The target is the cytotoxic translational repressor of a bacterial toxin-antitoxin stability system.

Target sequence: MYHDQYHPRVKHDIKKLHAHLQRTLQSQHIPNILADPEQGEPLVADLKGIWSYHFSFGNQQYRIAYMIDPPTETVVVLMIGKRGEFYQLLKQRVQR

Starting nanobody, numbered sequentially along the chain: EVQLVESGGGLVQAGGSLRLSCVASGIGSDLDQAAWYRQPPGNERDWVATIIYAFTLYADSVKGRFTVSRDNAKNTLYLQMNSLEPEDTATYYCWDNIRRIWGQGTLVTVSS

Folding the sequences together gives this model.
């Protein structure tokens, strides 16, 4: 069974979201990722090794970026946000 | 083909320090998502530390004493181990999470 861990800045990502969405993340989306982490979209190029889980809330599209660590059965959540500039912001957050 | 080779293990007295290295070789070798594990004698392999691009995670038992880092120019992962305790005695392994491969391991023995 996979466990979740969080990049320190994800706390701020979550605080920006509608309260209802914050609850849905905890009750539905994070558990969905933990149950089957490879259901997401594997990213490429300078984001290789990162996965993206897609969902809708209201009339907005959201993304959760994460990595999978199989030896510890851990999902490390890296960023949560709206689709818009998500991957550009993700690149800045994980810069090499 | 990517290969991982750990080095830097040895015998050290309690309270001492060691620095482990893990060199990745081969075309496309990088350690953007990598980790250190250890296997104490007669026990299972335990997680020690993970580096994910620019940030790091540590097991509670090593926080404040161990530091993981990476030199991208050399494709090398490091584990700086300070204030070593006899319970740190183990074979230490490097893990490449993207390629899902292990190194051969390097033995660390901490005497009391």
């Amino acid at each position: 069974m996979y466990h979740d861990q969080y990049h320190p800045r994800v706390k701020h990502d979550i605080k920006k979201l509608h309260a209802h969405l914050q609850r849905t993340l905890q009750s539905q989306h994070i558990p969905n990722i933990l149950a089957d982490p490879e259901q997401g979209e594997p990213l490429v190029a300078d984001l290789k090794g990162i996965w993206s889980y897609h969902f809708s809330f209201g009339n907005q599209q959201y993304r959760i970026a994460y990595m999978i660590d199989p030896p510890t059965e851990t999902v490390v959540v890296l960023m949560i946000g709206k689709r818009g500039e998500f991957y550009q912001l993700l690149k800045q957050r994980v810069q090499r | 083909e990517v290969q991982l080779v750990e080095s830097g293990g040895g015998l050290v007295q309690a309270g001492g320090s060691l620095r482990l290295s893990c060199v990745a070789s081969g075309i496309g070798s990088d350690l953007d998502q990598a980790a250190w594990y250890r296997q104490p004698p007669g026990n299972e392999r335990d997680w020690v530390a993970t580096i994910i691009y620019a940030f790091t995670l540590y097991a509670d038992s090593v926080k404040g004493r161990f530091t993981v880092s990476r030199d991208n120019a050399k494709n090398t992962l490091y584990l700086q181990m300070n204030s070593l305790e006899p319970e740190d005695t183990a074979t230490y392994y490097c893990w490449d999470n993207i390629r899902r491969i292990w190194g051969q391991g390097t033995l660390v023995t901490v005497s009391s």

Every structure and outcome here comes from computational prediction, with nothing measured at the bench.

## Round 1: Two tyrosines

The nanobody's Q33 rests against target M67, and its I98 against target K48 and G49. What does Q33Y/I98Y do?

The variant is predicted to bind worse, with no reliable placement on the target. Two bulky rings may be too much here. The starting design remains the running best.

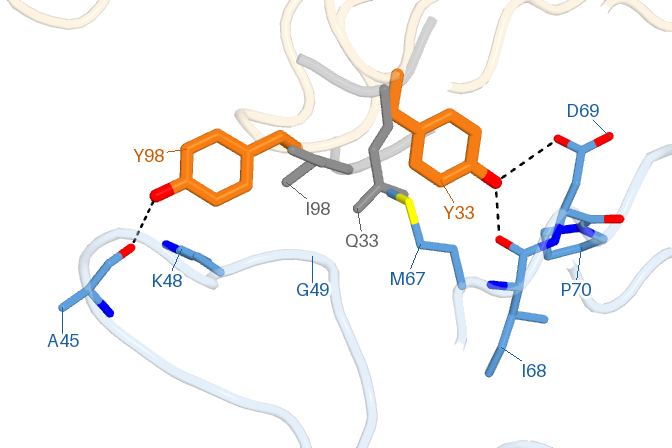
Q33Y/I98Y near target K48, G49 and M67, with old side chains gray, new ones orange and target residues blue. Throughout, dashed lines are the polar contacts of just the one model drawn; the discussion ignores those that don't recur across predictions.

## Round 2: Leucine and serine

Binder F55 touches target H7 and V76, while R100 has no regular partner. How does F55L/R100S fare?

Predicted binding worsens, and the binding geometry is uncertain. Losing the ring could cost some packing, though R100S might matter indirectly.

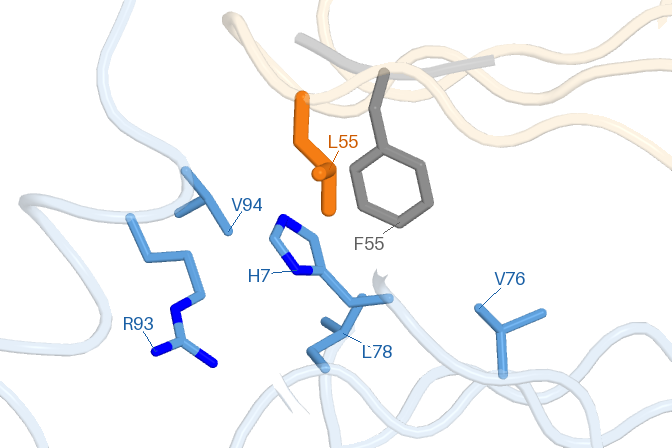
F55L beside target H7 and V76.

## Round 3: A hydroxyl at 55

What about F55Y/W95V, which keeps a ring at the position facing target H7 and V76 and shrinks a tryptophan with no lasting target contact?

This too is predicted to bind worse, and its placement is unclear. The hydroxyl may fit poorly, or W95 may support the nanobody's own fold.

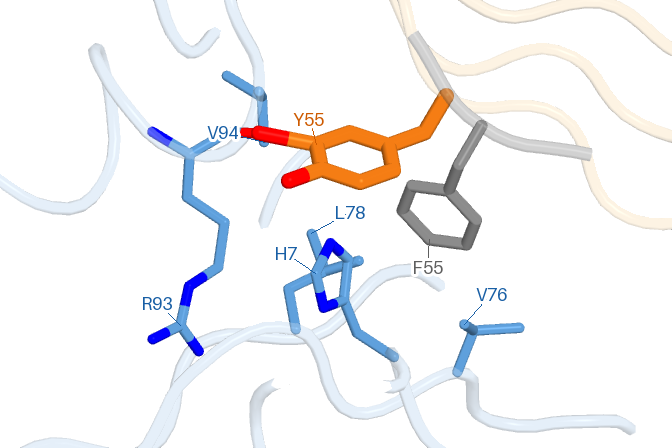
F55Y near target H7, V76 and L78.

## Round 4: Proline and methionine

Binder N97 hydrogen-bonds to the backbone of target I68, and A54 makes no consistent contact. Does A54P/N97M help?

No, it is expected to bind worse. No dependable complex emerges, but methionine's side chain cannot make that bond, and proline might distort its loop.

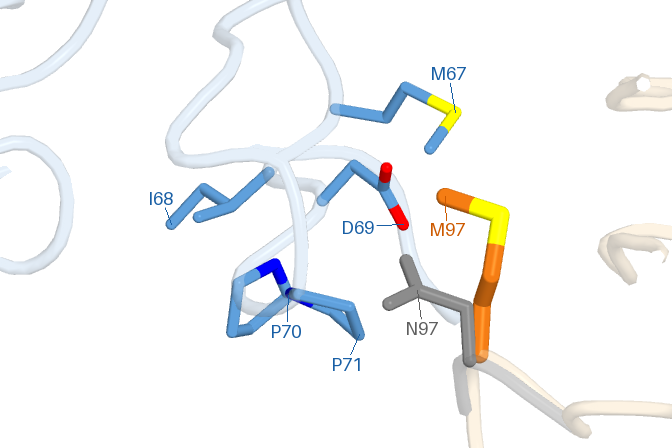
N97M laid onto the earlier pose, near target I68 and D69.

## Round 5: Isoleucine and histidine

F55I/N97H replaces both the ring against target H7 and V76 and the asparagine bonded to target I68. What follows?

The pair is predicted to bind better and becomes the running best. I55 meets target Q5 and V76, H97 only grazes target I68 and P70, and binder D30 and D32 gain packing against target R96. The benefit may lie in the overall fit, and neither replacement can claim it alone.

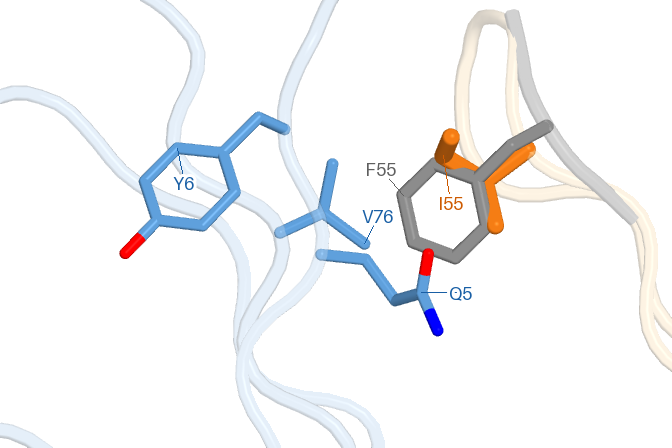
F55I by target Q5, Y6 and V76, with the old binder laid onto the new pose.

## Round 6: Valine at 52

Binder I52 lies against target M67, D69 and V76, while H97 brushes target I68 and P70. What happens with I52V/H97N?

Modelled binding gets worse, with no trustworthy arrangement to inspect. Valine may underfill the space, or histidine may matter more than its light contacts suggest.

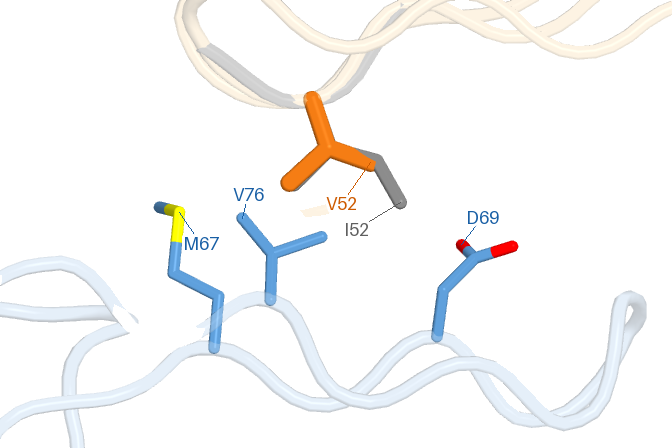
I52V laid onto the earlier pose, among target M67, D69 and V76.

## Round 7: Aspartate at 54

Binder A54 just reaches target P8, and H97 skims target I68 and P70. Does A54D/H97N make a difference?

Yes, it is predicted to bind far worse. The nanobody cannot be placed with confidence, and such faint original contacts do not explain the drop.

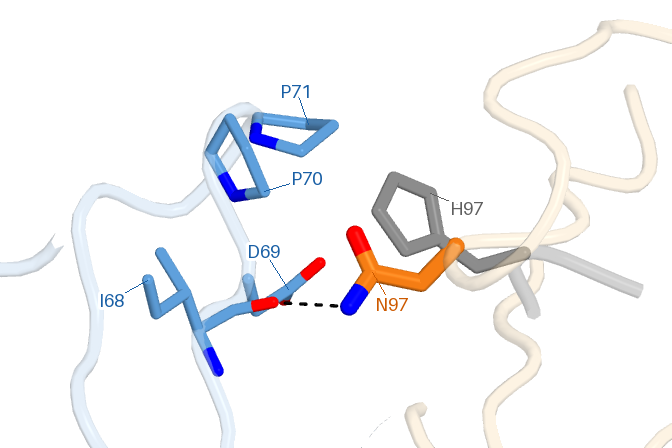
H97N alongside target I68, D69 and P70.

## Round 8: Positions 33 and 55

In the running best, Q33 touches target M67 and hydrogen-bonds to target D69 and the I68 backbone. I55 sits against target Q5 and V76. Where does Q33I/I55F lead?

Predicted binding is about the same, so the running best stands. The nanobody shifts, putting I33 on target G49 and F55 on target H7 and P8. Binder Y37 and Y53 gain contacts while D30 and D32 lose theirs with target R96, changes that plausibly cancel.

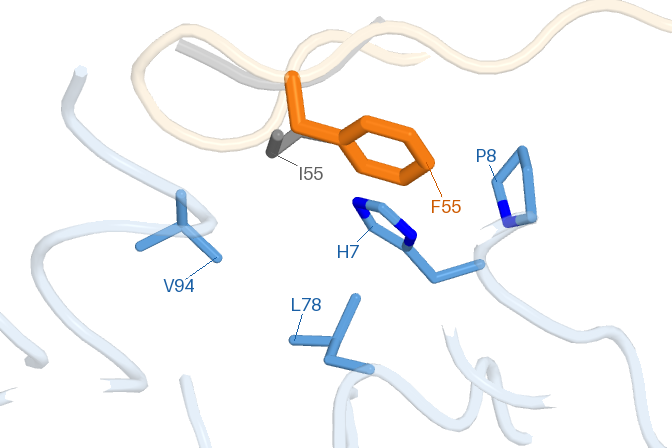
I55F near target H7 and P8, with the old binder laid onto the new pose.

## Round 9: Threonine and leucine

How does I55T/H97L do, given that I55 contacts target Q5 and V76 and H97 lightly touches target I68 and P70?

It is computed to bind far worse and finds no convincing position. A small polar threonine may suit target V76 poorly, though losing histidine could also contribute.

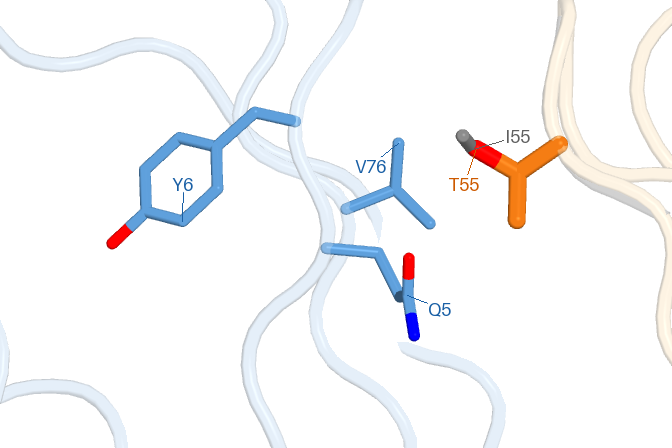
I55T laid onto the earlier pose, beside target Q5, Y6 and V76.

## Round 10: Neighbours in CDR3

Binder H97 grazes target I68 and P70, and I98 leans on target K48 and G49. What comes of H97N/I98W?

Binding is predicted to be far worse, and the new contacts are uncertain. Tryptophan may be too large for this target loop, as tyrosine may have been in round 1.

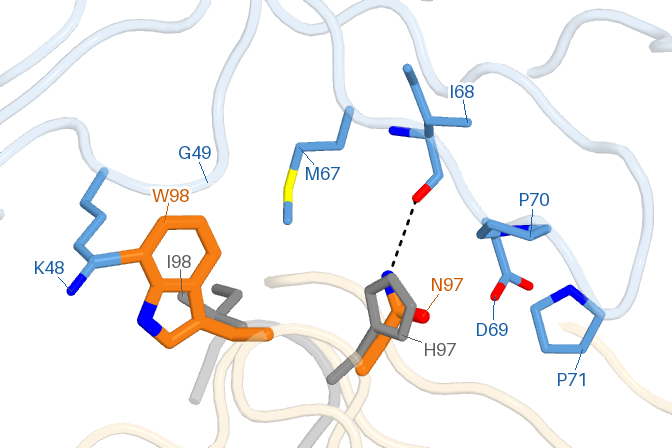
H97N/I98W near target K48, G49, I68 and P70.

## Round 11: Positions 32 and 55

Binder D32 packs against target R96 and forms a salt bridge with it, while I55 touches target Q5 and V76. What does D32L/I55F bring?

It is predicted to bind far better and takes over as the running best. L32 contacts target M67 and R96, and F55 covers target Q5, Y6 and V76. Binder Y53 gains a hydrogen bond to target H7, though D30 loses its packing on target R96.

Burying leucine against methionine and arginine's hydrocarbon stem may be worth more than the salt bridge, but the restored ring could share the credit.

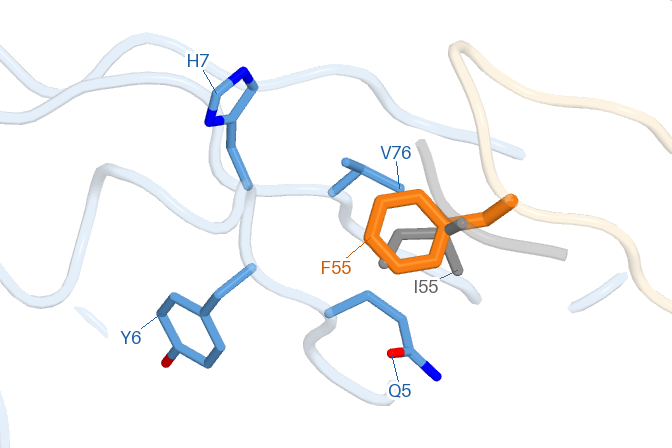
I55F with target Q5, Y6, H7 and V76.

## Round 12: Valine and methionine

Binder I52 sits on target M67 and V76, and L57 on target T72 and T74. What is the effect of I52V/L57M?

The variant is expected to bind far worse. The nanobody moves, with V52 touching target M67, D69 and V76, and M57 keeping only target T72. Both positions stay hydrophobic, so precise shape probably matters.

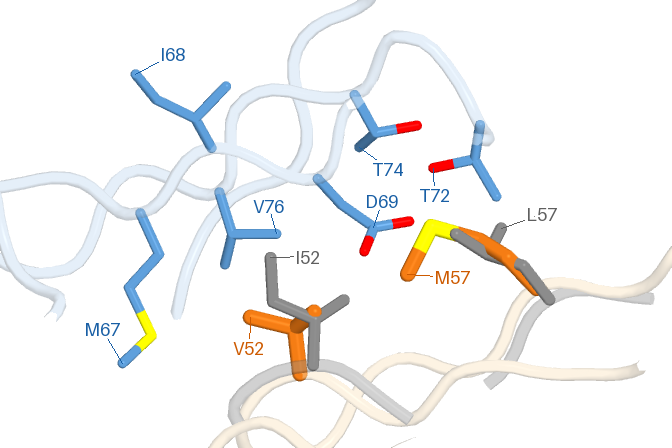
I52V/L57M facing target M67, T72, T74 and V76.

## Round 13: Two aspartates

Binder L32 lies against target M67 and R96, while A54 now has no stable partner. How does L32D/A54D compare?

Predicted binding is far worse. D32 recovers the salt bridge to target R96 but lacks leucine's packing, and D54 finds no steady contact. This supports a hydrophobic residue at 32, although A54D may carry its own cost.

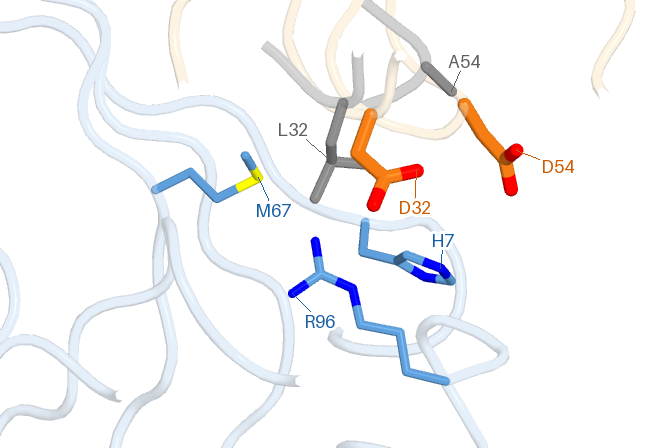
L32D/A54D with target H7, M67 and R96.

## Round 14: Positions 33 and 57

Binder Q33 touches target M67 and hydrogen-bonds to target I68 and D69, while L57 covers target T72 and T74. What about Q33I/L57M?

This pair is modelled to bind far worse. In a shifted complex, I33 meets target G49 and M67, and M57 moves to target Q5 and V76. Binder Y37 gains contacts, but L32 leaves target M67 and Y53 leaves target H7. Glutamine's hydrogen bonds may help keep the nanobody aligned.

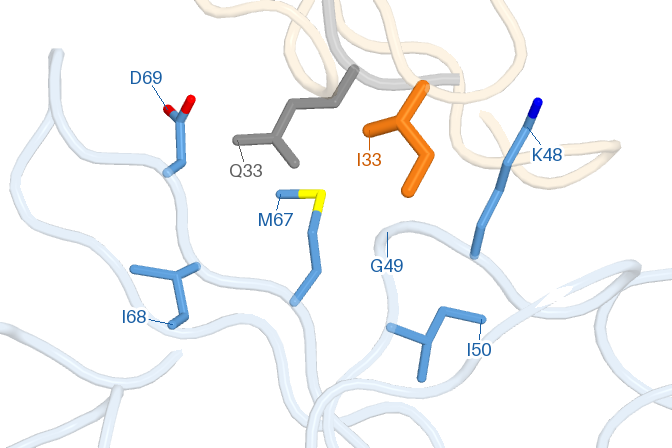
Q33I among target G49, M67, I68 and D69.

## Round 15: Aromatics in CDR2

Binder I52 contacts target M67 and V76, and F55 spans target Q5, Y6 and V76. Does I52F/F55Y suit this surface?

Apparently not, since it is predicted to bind far worse, without a reliable docking position. A ring at 52 could crowd the target's strands, and a hydroxyl at 55 could be costly to bury.

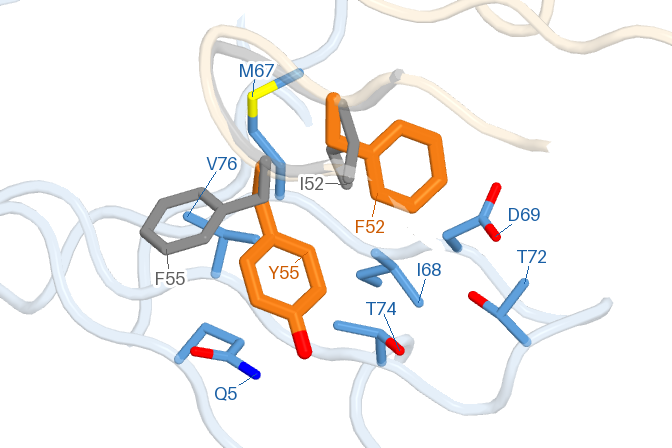
I52F/F55Y laid onto the earlier pose, near target Q5, M67 and V76.

## Round 16: Revisiting 54 and 97

What does A54D/H97N do in the current running best, where A54 has no steady partner and H97 brushes target I68 and P70?

It is predicted to bind worse. D54 remains unengaged and N97 just reaches target I68 and D69, so the contacts offer little explanation.

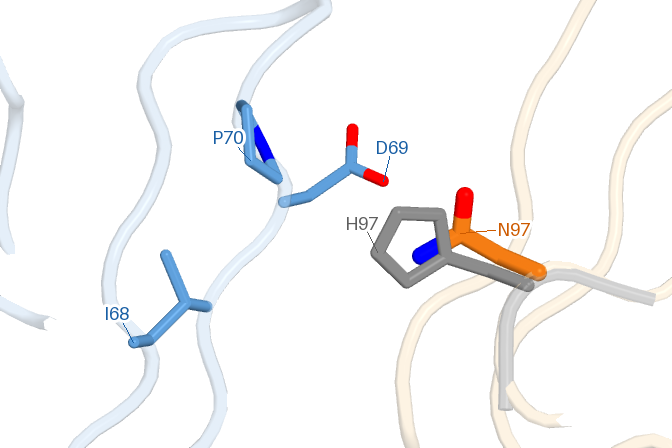
H97N next to target I68, D69 and P70.

## Round 17: Phenylalanine and threonine

Binder L32 touches target M67 and R96, and I98 touches target K48 and G49. How does L32F/I98T turn out?

Computed binding is worse. F32 keeps leucine's partners and adds target I50, and binder H97 settles against target P70, but T98 retains only target K48. Reduced packing at 98 may outweigh the gains, or the ring may fit less comfortably.

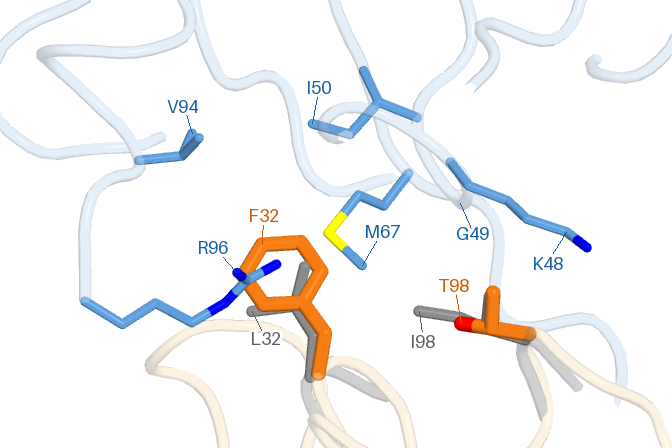
L32F/I98T near target K48, I50, M67 and R96.

## Round 18: Tyrosines at 50 and 98

Binder T50 makes only glancing contact with target D69 and T72, while I98 rests on target K48 and G49. What does T50Y/I98Y change?

Predicted binding becomes far worse, with no well-defined complex. Crowding is a plausible cause, as every variant with an aromatic at 98 has lost ground.

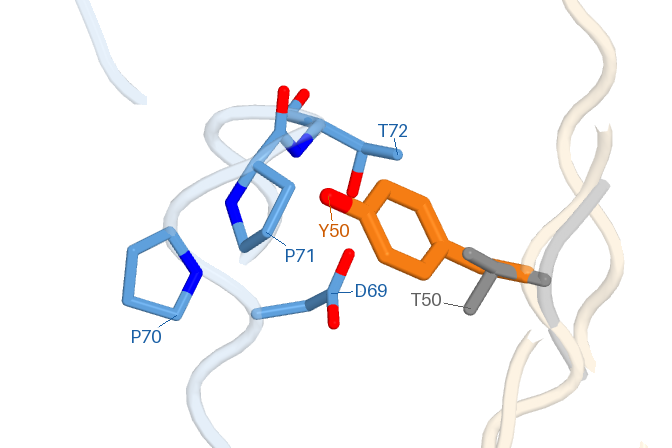
T50Y laid onto the earlier pose, by target D69 and T72.

## Round 19: Two leucines

Binder Q33 contacts target M67 and hydrogen-bonds to target I68 and D69, and I98 lies along target K48 and G49. What happens with Q33L/I98L?

The variant is predicted to bind far worse. L33 touches target G49 and M67, while L98 keeps only target K48. The nanobody repositions: D30 forms a salt bridge with target K48 and Y37 gains contacts, but L32 loses target M67 and Y53 loses target H7. The resemblance to round 14 suggests that the missing glutamine hydrogen bonds matter.

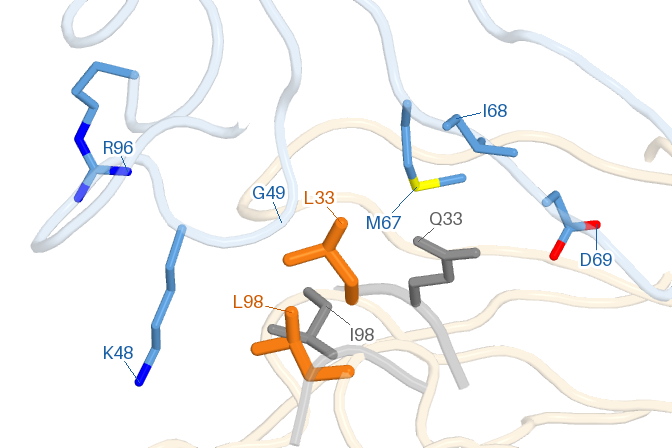
Q33L/I98L near target K48, G49, M67 and D69.

## What this target wants

The best design overall comes from round 11 and is predicted to bind far better than the start, with moderate confidence in its modelled interface. Since position 55 returns to phenylalanine, the net change is D32L/N97H.

Final sequence: EVQLVESGGGLVQAGGSLRLSCVASGIGSDLLQAAWYRQPPGNERDWVATIIYAFTLYADSVKGRFTVSRDNAKNTLYLQMNSLEPEDTATYYCWDHIRRIWGQGTLVTVSS

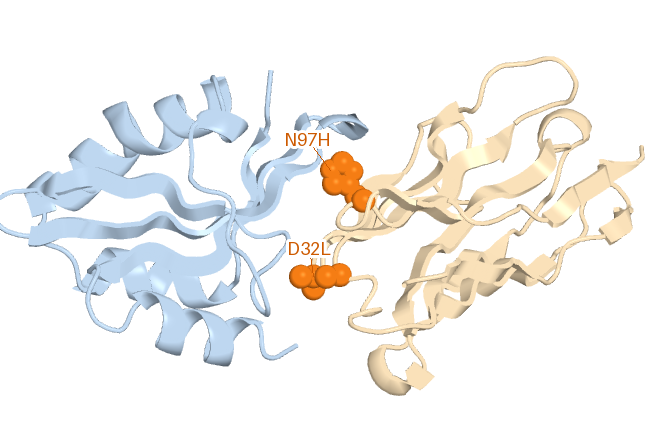
The final complex, with the target pale blue, the binder pale orange and side chains that differ from the start as orange spheres.

The predictions favor closely fitted hydrophobic side chains on and around the target's strands: L32 against target M67 and R96, I52 against target M67 and V76, F55 across target Q5, Y6 and V76, and L57 against target T72 and T74. Isoleucine at 98 suits the target's K48 and G49 loop.

Polar contacts appear to align that packing. Binder Q33 hydrogen-bonds to target D69 and the I68 backbone, Y53 bonds to target H7 and the R93 backbone, and D30 forms a salt bridge with target R96. Histidine is favored at 97, for reasons its contacts leave unclear.

Because replacements come in pairs, each preference is an inference. Taken together, the predictions argue against aromatic bulk at binder positions 33, 50, 52 and 98, trimming I52, methionine at 57, aspartate at 54, a hydroxyl at 55, and giving up the hydrogen bonds of Q33.